The target is subunit E of bacterial NADH-quinone oxidoreductase, part of respiratory complex I. The site spans a largely hydrophobic helical surface and a neighbouring region of strands and loops bearing several acidic residues.

Target sequence: MADKILSDKFYSTMKKLEPRYPSKLALLLPALHAAQDEFGWLSSGVMDEVAEYIGIHPAQVREVATFYSMYNFKPVGKYHIKVCTNVSCSLRGAERLLEHCEKKLGIKVAETTPDKKFTVDEEECLGACGTAPAMMINDDYHENLDVQKLDRILGELE

The starting design was a 63-residue helical minibinder: SRRLERLRFLAQLIELTADYFYGEWREEHGGPDRAEIRAFLFRVFRDDRSPYRALRRYLRSLQ

Backbone model:
């Protein structure tokens, strides 16, 4: 069995949330979010402990967690940049934005900077192509991007 | 059947997502009721890889 990873803070947070949800199972997403907020990503050990807390099989946790695109299943940098490359958006614009990120940060897609600060990824964006080029940094959307805006945003995170 | 199992899984995901946003979002910001959130999720789950993010973006646009 894996060592206990989830903290007393995690369980305290869950206790505060429990009255707001109709069942223990309904806490699955809040639990995954709380765990990812604490650790930056969802390891197998973390997901096993979430399964124990919720009272469902670990495979069920993995099935649910992997359906969503906002959960990380590998270590990522402090700022996880996801550039939208949806087919219905301009690929040339998004590709140039992605290339600029790589050049500015000195890494390739799926890599993390040596200081563990930035990770750059691609993500297919669904449903919001009218504001391309767009990207996410962690949970925040950044839309109608150009190189100047990108440089400003990245400069503020350093 | 396998089709029924997949439909039940999708329904579970919609309910989990709706419960999360209703529990977190409406308490903090107001907004559409749970039935409206569920209806939105049914429309986007078929084709959207990130219905959670689609819903979050939609709710922000209402503010």
């Amino acid at each position: 069995m894996a060592d206990k990873i989830l903290s007393d803070k995690f369980y305290s947070t869950m206790k505060k949330l429990e009255p707001r949800y109709p069942s223990k199972l309904a806490l699955l997403l809040p639990a995954l979010h709380a765990a990812q907020d604490e650790f930056g990503w969802l390891s197998s050990g973390v997901m096993d402990e979430v399964a124990e807390y919720i009272g469902i099989h670990p495979a069920q946790v993995r099935e649910v967690a992997t359906f969503y695109s906002m959960y990380n299943f590998k270590p990522v940098g402090k700022y996880h940049i996801k550039v939208c490359t949806n087919v219905s958006c301009s690929l040339r614009g998004a590709e140039r934005l992605l290339e600029h990120c790589e050049k500015k940060l000195g890494i390739k897609v799926a890599e993390t900077t040596p200081d563990k600060k930035f990770t750059v990824d691609e993500e297919e964006c669904l449903g919001a192509c009218g504001t391309a080029p767009a990207m996410m940094i962690n949970d925040d959307y950044h839309e109608n991007l150009d190189v100047q805006k990108l440089d400003r945003i990245l400069g503020e995170l350093e | 059947s396998r089709r029924l199992e997949r439909l039940r899984f999708l329904a579970q995901l919609i309910e989990l997502t709706a419960d999360y946003f209703y529990g977190e979002w409406r308490e903090e910001h107001g907004g559409p009721d749970r039935a409206e959130i569920r209806a939105f999720l049914f429309r986007v789950f078929r084709d959207d890889r990130s219905p959670y993010r689609a819903l979050r973006r939609y709710l922000r646009s209402l503010q």

All structures and binding effects were computed with a model rather than measured. Each trial modified the baseline, the best design up to that point.

The first trial, p.Phe45His, altered a residue in the binder's second helix that lay against target Phe67. Predicted affinity stayed at baseline, and the change was not kept. Histidine made the same contact, so either ring apparently served.

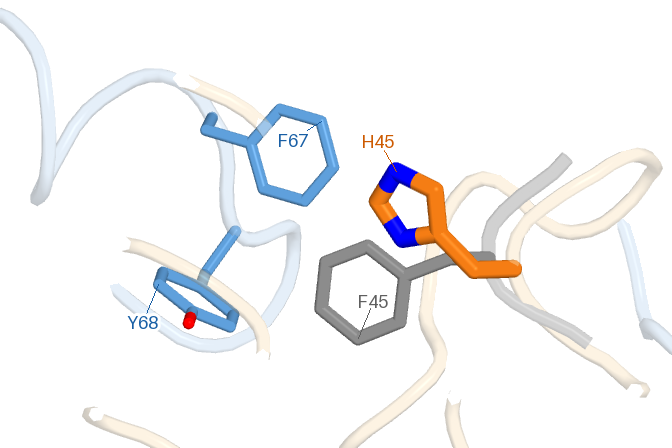
The p.Phe45His change (old side chain gray, new orange) beside target Phe67 and Tyr68 (blue). These views use one predicted model apiece and draw its polar contacts as dashes; the text goes by what most predictions agree on, which may be fewer bonds.

Next came p.Phe45His/p.Asp48Ser/p.Arg56Gln. Besides the Phe45 contact, the binder's loop residue Asp48 had rested on target Leu126, and its Arg56, in the third helix, had grazed target Asp139. The modelled binder held on more tightly and became the baseline. His45 and Ser48 made no lasting contacts, while Gln56 hydrogen-bonded to target Tyr141, and binder Arg60 settled against that ring. Better engagement of Tyr141 may have helped, but no individual change can be credited.

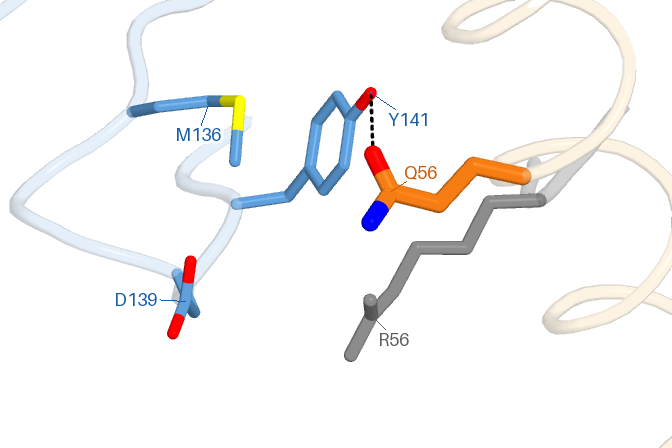
The p.Arg56Gln change with target Met136, Asp139 and Tyr141.

In the binder's first helix, p.Leu16Gln replaced a leucine nestled against target Leu25, Leu29 and Val64. It severely impaired predicted binding, and no reliable pose emerged. A polar amide was probably costly to bury among these aliphatic side chains.

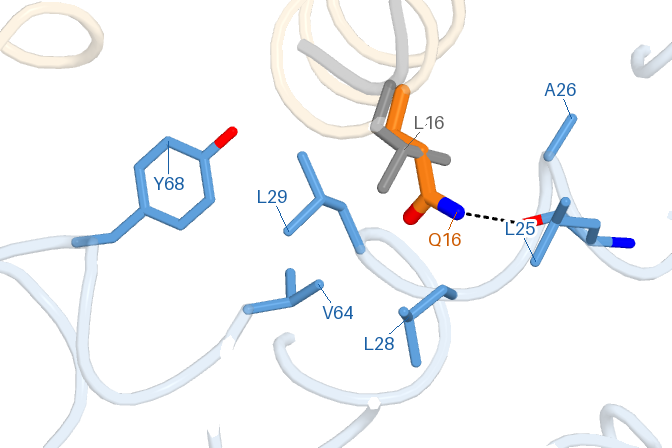
The p.Leu16Gln change with target Leu25, Leu29, Val64 and their neighbours.

One turn earlier, p.Leu13Val shortened a residue that touched target Val64, Phe67 and Tyr68. Computed binding was stronger, and the change was carried forward. Valine kept the Phe67 contact and the backbone hydrogen bond to Tyr68, and binder Tyr20 gained a hydrogen bond to target His33. The smaller side chain may have let the helix seat differently.

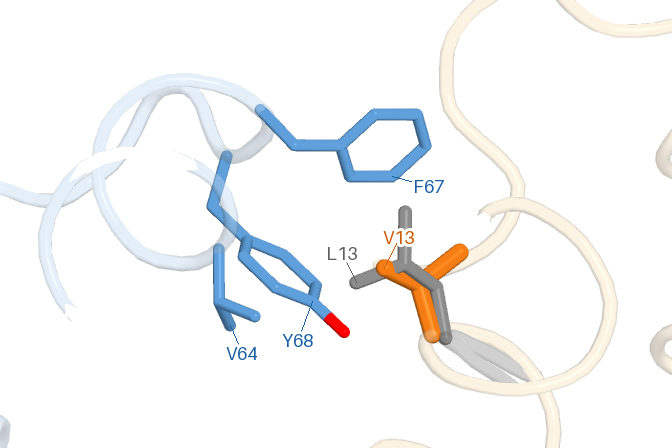
The p.Leu13Val change with target Val64, Phe67 and Tyr68.

With p.Ser50Thr, at a binder loop position that only brushed target Cys125, predicted binding went down. Threonine made equally little contact, but binder Arg57 lost a hydrogen bond to target Thr131. The extra methyl perhaps shifted the loop and the helix after it.

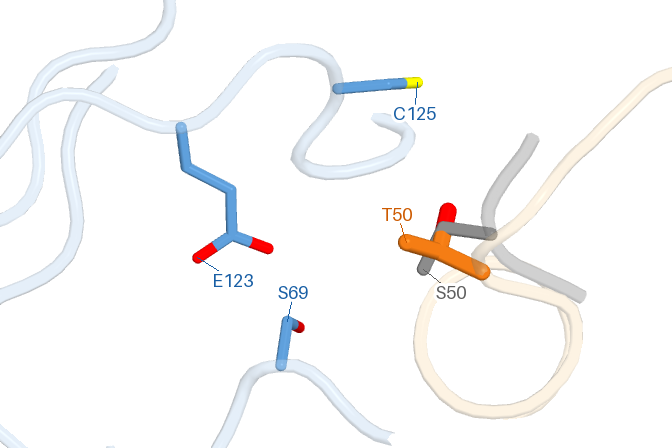
The p.Ser50Thr change with target Ser69, Glu123 and Cys125.

The p.Arg53Ser variant replaced a third-helix arginine that formed a salt bridge with target Glu123 and lay across Leu126 and Met136, close to the like-charged Lys82. It was predicted to bind far worse. Serine scarcely reached target Ser69, Met136 and Tyr141, suggesting that the position needed length, charge or both.

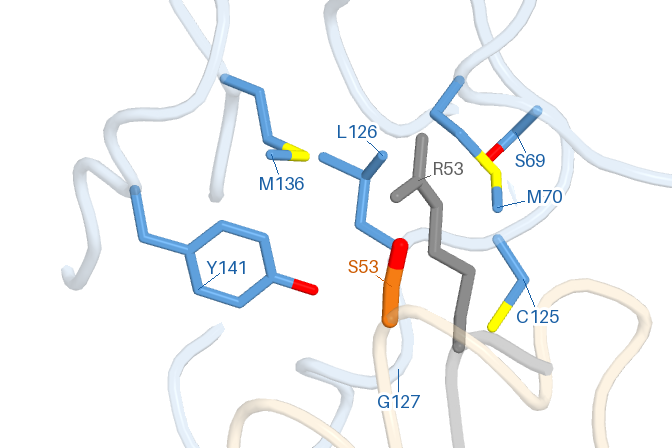
The p.Arg53Ser change with target Ser69, Leu126, Met136, Tyr141 and nearby residues.

Back in the binder's loop, p.Arg49His exchanged an arginine that was salt-bridged to target Glu124. Computed affinity remained about at baseline, so arginine stayed. Histidine lay against Glu124 and hydrogen-bonded to it, which seemed an adequate substitute.

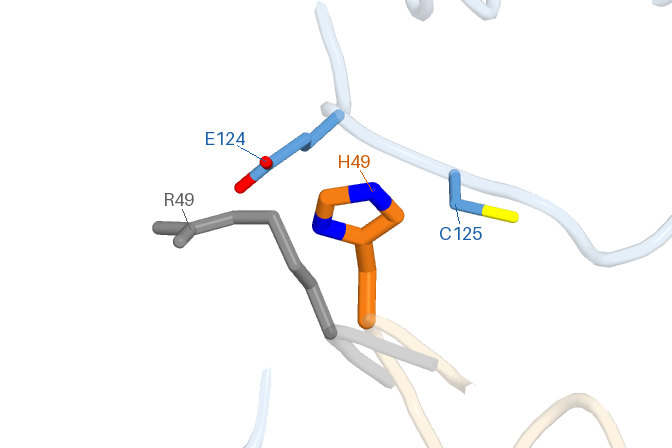
The p.Arg49His change with target Glu124 and Cys125.

The change p.Asp19Ile concerned a first-helix aspartate resting on target Pro22 and Ala26. The binder was expected to hold on far more loosely, and the model could not place it with confidence. The contacts did not explain this, since both partners are nonpolar; isoleucine may have been too bulky.

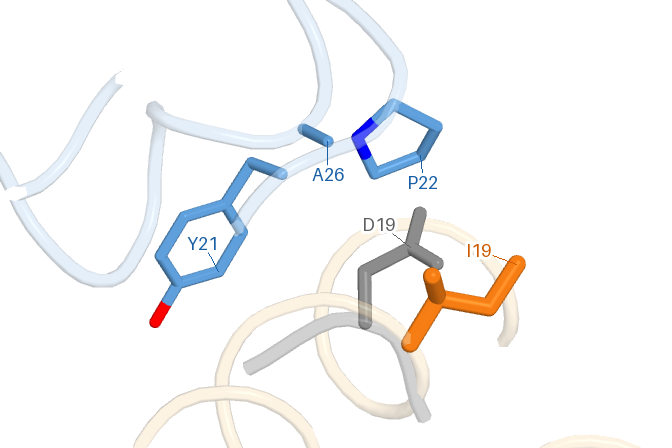
The p.Asp19Ile variant laid onto the earlier design's pose, with target Tyr21, Pro22 and Ala26.

A turn further along, p.Gly23Glu added a side chain where the binder had only skimmed target Arg20 and Tyr21. Predicted binding was badly impaired, with no dependable pose. Glutamate might have paired with Arg20, so the cause was unclear. One possibility was repulsion from the binder's own Asp19, Glu24 and Glu27.

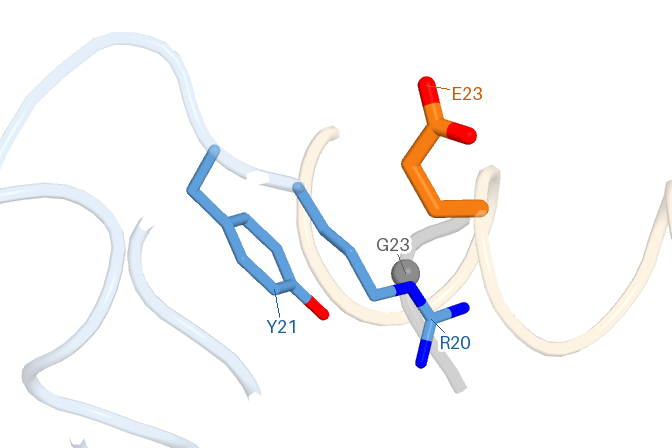
The p.Gly23Glu change with target Arg20 and Tyr21.

Near the binder's C-terminus, p.Arg60His replaced the arginine lying on target Tyr141. Modelled binding was essentially the same, and the baseline stood. Histidine found no stable partner, but binder Arg57 now touched Tyr141, possibly compensating.

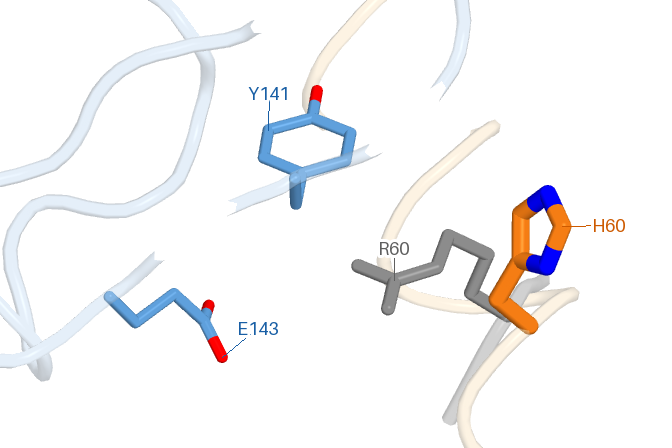
The p.Arg60His change with target Tyr141 and Glu143.

The next trial, p.Tyr20Thr, removed a binder ring that covered target Leu29, Pro30 and His33 and hydrogen-bonded to the histidine. Predicted binding fell sharply, leaving no trustworthy pose. Threonine has a hydroxyl too, but was presumably too short to span this surface.

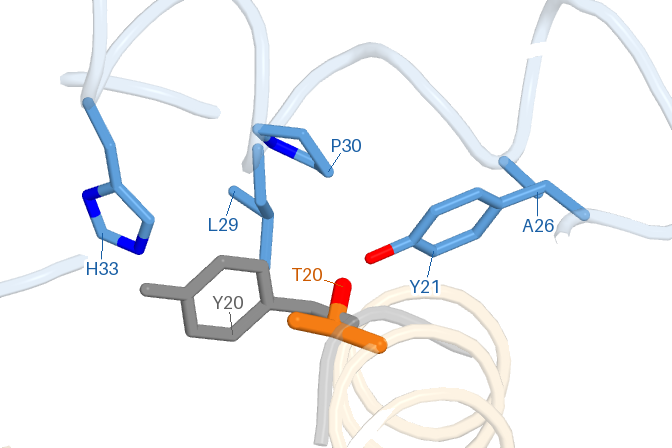
The p.Tyr20Thr change with target Leu29, Pro30, His33 and their neighbours.

The p.Leu16Ile variant returned to the binder leucine facing target Leu25, Leu29 and Val64. It was computed to bind worse. Isoleucine kept these partners, but binder Arg57 lost its bond to target Thr131 and Arg60 left Tyr141. Alongside the glutamine result, this suggested that hydrophobicity mattered most, with the position of the branch also affecting fit.

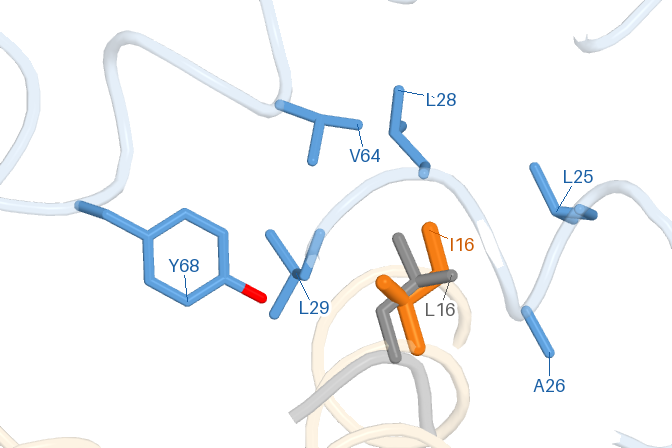
The p.Leu16Ile change with target Leu25, Leu29, Val64 and their neighbours.

Then p.Tyr20Glu put an acid in place of the binder ring over target Leu29, Pro30 and His33. It lowered predicted affinity far below baseline and gave no credible pose. Like threonine, glutamate probably could not replace the broad aromatic face, and its charge would sit poorly on leucine and proline.

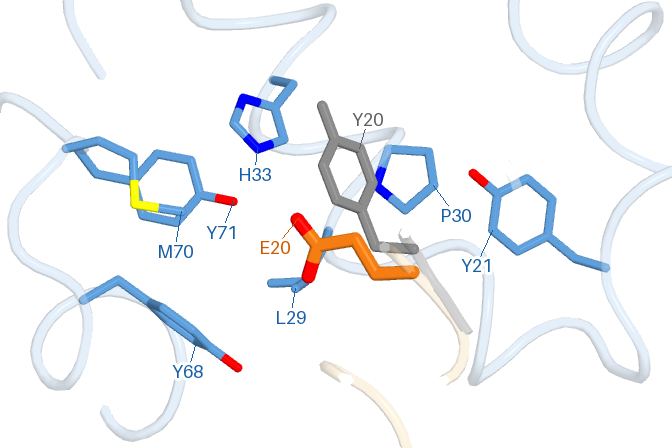
The p.Tyr20Glu variant laid onto the earlier design's pose, with target Leu29, Pro30, His33 and surrounding residues.

With p.Arg53Tyr, a ring replaced the binder arginine that paired with target Glu123 and covered Leu126 and Met136. The modelled binder held on more loosely, though the loss was smaller than with serine. Tyrosine still touched these residues and hydrogen-bonded to target Lys82, but the salt bridge was gone. Bulk thus seemed to supply part of arginine's contribution, and charge another part.

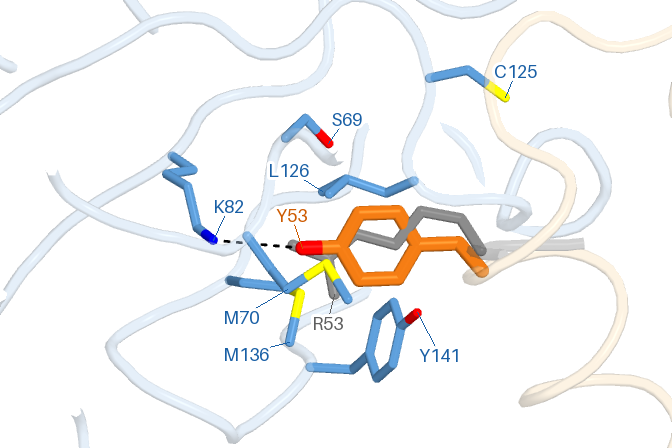
The p.Arg53Tyr change with target Lys82, Leu126, Met136 and nearby residues.

The change p.Arg57Asp reversed a charge in the binder's third helix. Arg57 had lain along target Gly127 and Ala128, hydrogen-bonded to the Gly127 backbone and Thr131, and formed a salt bridge with Glu143. Predicted binding was greatly impaired. Aspartate made no persistent contact, and binder Arg53 lost its own salt bridge to target Glu123. A short acid was likely both unable to reach and repelled by this acidic region.

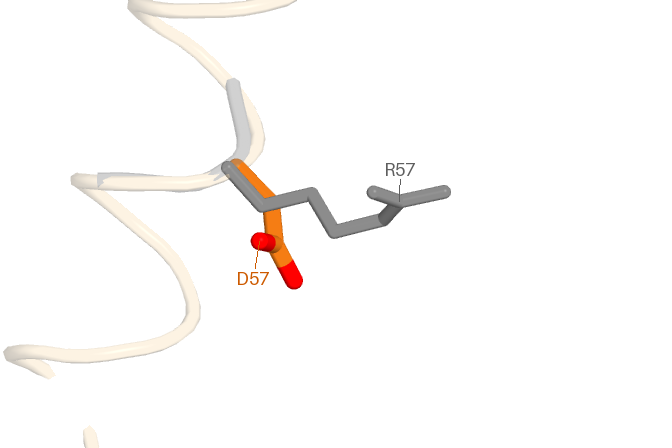
The p.Arg57Asp change, with the old binder laid onto the new pose and no target residue close enough to be drawn.

In p.Gly23Val, a branched hydrophobic residue replaced the binder glycine that hovered by target Arg20 and Tyr21. Computed binding was stronger, and the change was kept. Valine packed against both residues and made a backbone hydrogen bond to Arg20, while binder Leu16 gained contact with target Ala26. Evidently there was room for a side chain, and a compact, uncharged one seemed to suit it better than glutamate.

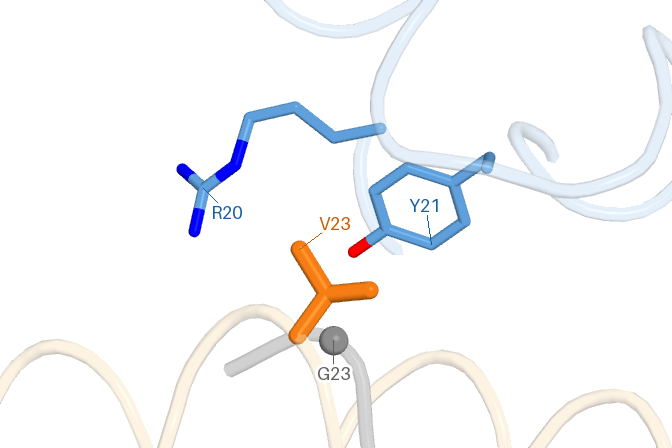
The p.Gly23Val change with target Arg20 and Tyr21.

This was the best design overall, carrying p.Leu13Val/p.Gly23Val/p.Phe45His/p.Asp48Ser/p.Arg56Gln. It had a confidently modelled interface and was predicted to bind far better than the start.

Final sequence: SRRLERLRFLAQVIELTADYFYVEWREEHGGPDRAEIRAFLFRVHRDSRSPYRALQRYLRSLQ

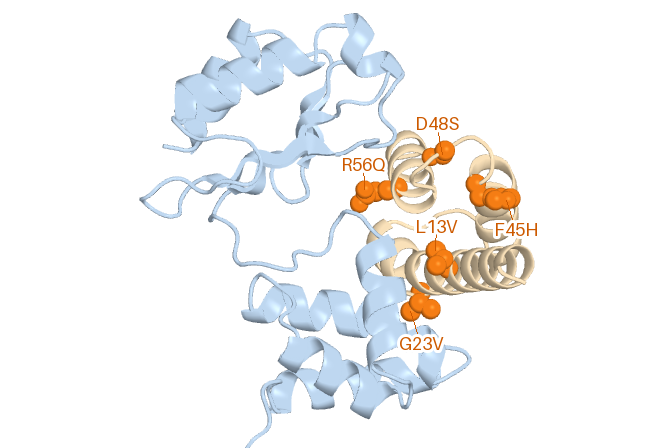
The whole final complex, with the target pale blue, the binder pale orange and side chains that differ from the start as orange spheres.

Against the target's helical surface, the predictions favored close nonpolar packing from the binder's first helix: leucine at 16 for target Leu25, Leu29 and Val64, tyrosine at 20 for Leu29, Pro30 and His33, valine at 13 for Phe67 and Tyr68, and valine at 23 for Arg20 and Tyr21. Against the acidic region, they favored long, positive side chains, with binder Arg53 reaching target Glu123 and binder Arg57 reaching Glu143. Binder positions 45, 49 and 60 tolerated histidine.

The predictions argued against glutamine or isoleucine at binder position 16, losing the ring at 20, glutamate at 23, and replacing the arginines at 53 and 57 with short or uncharged residues, or an acid at 57. They also favored leaving Asp19 and Ser50 in place, although the contacts gave no clear reason for either.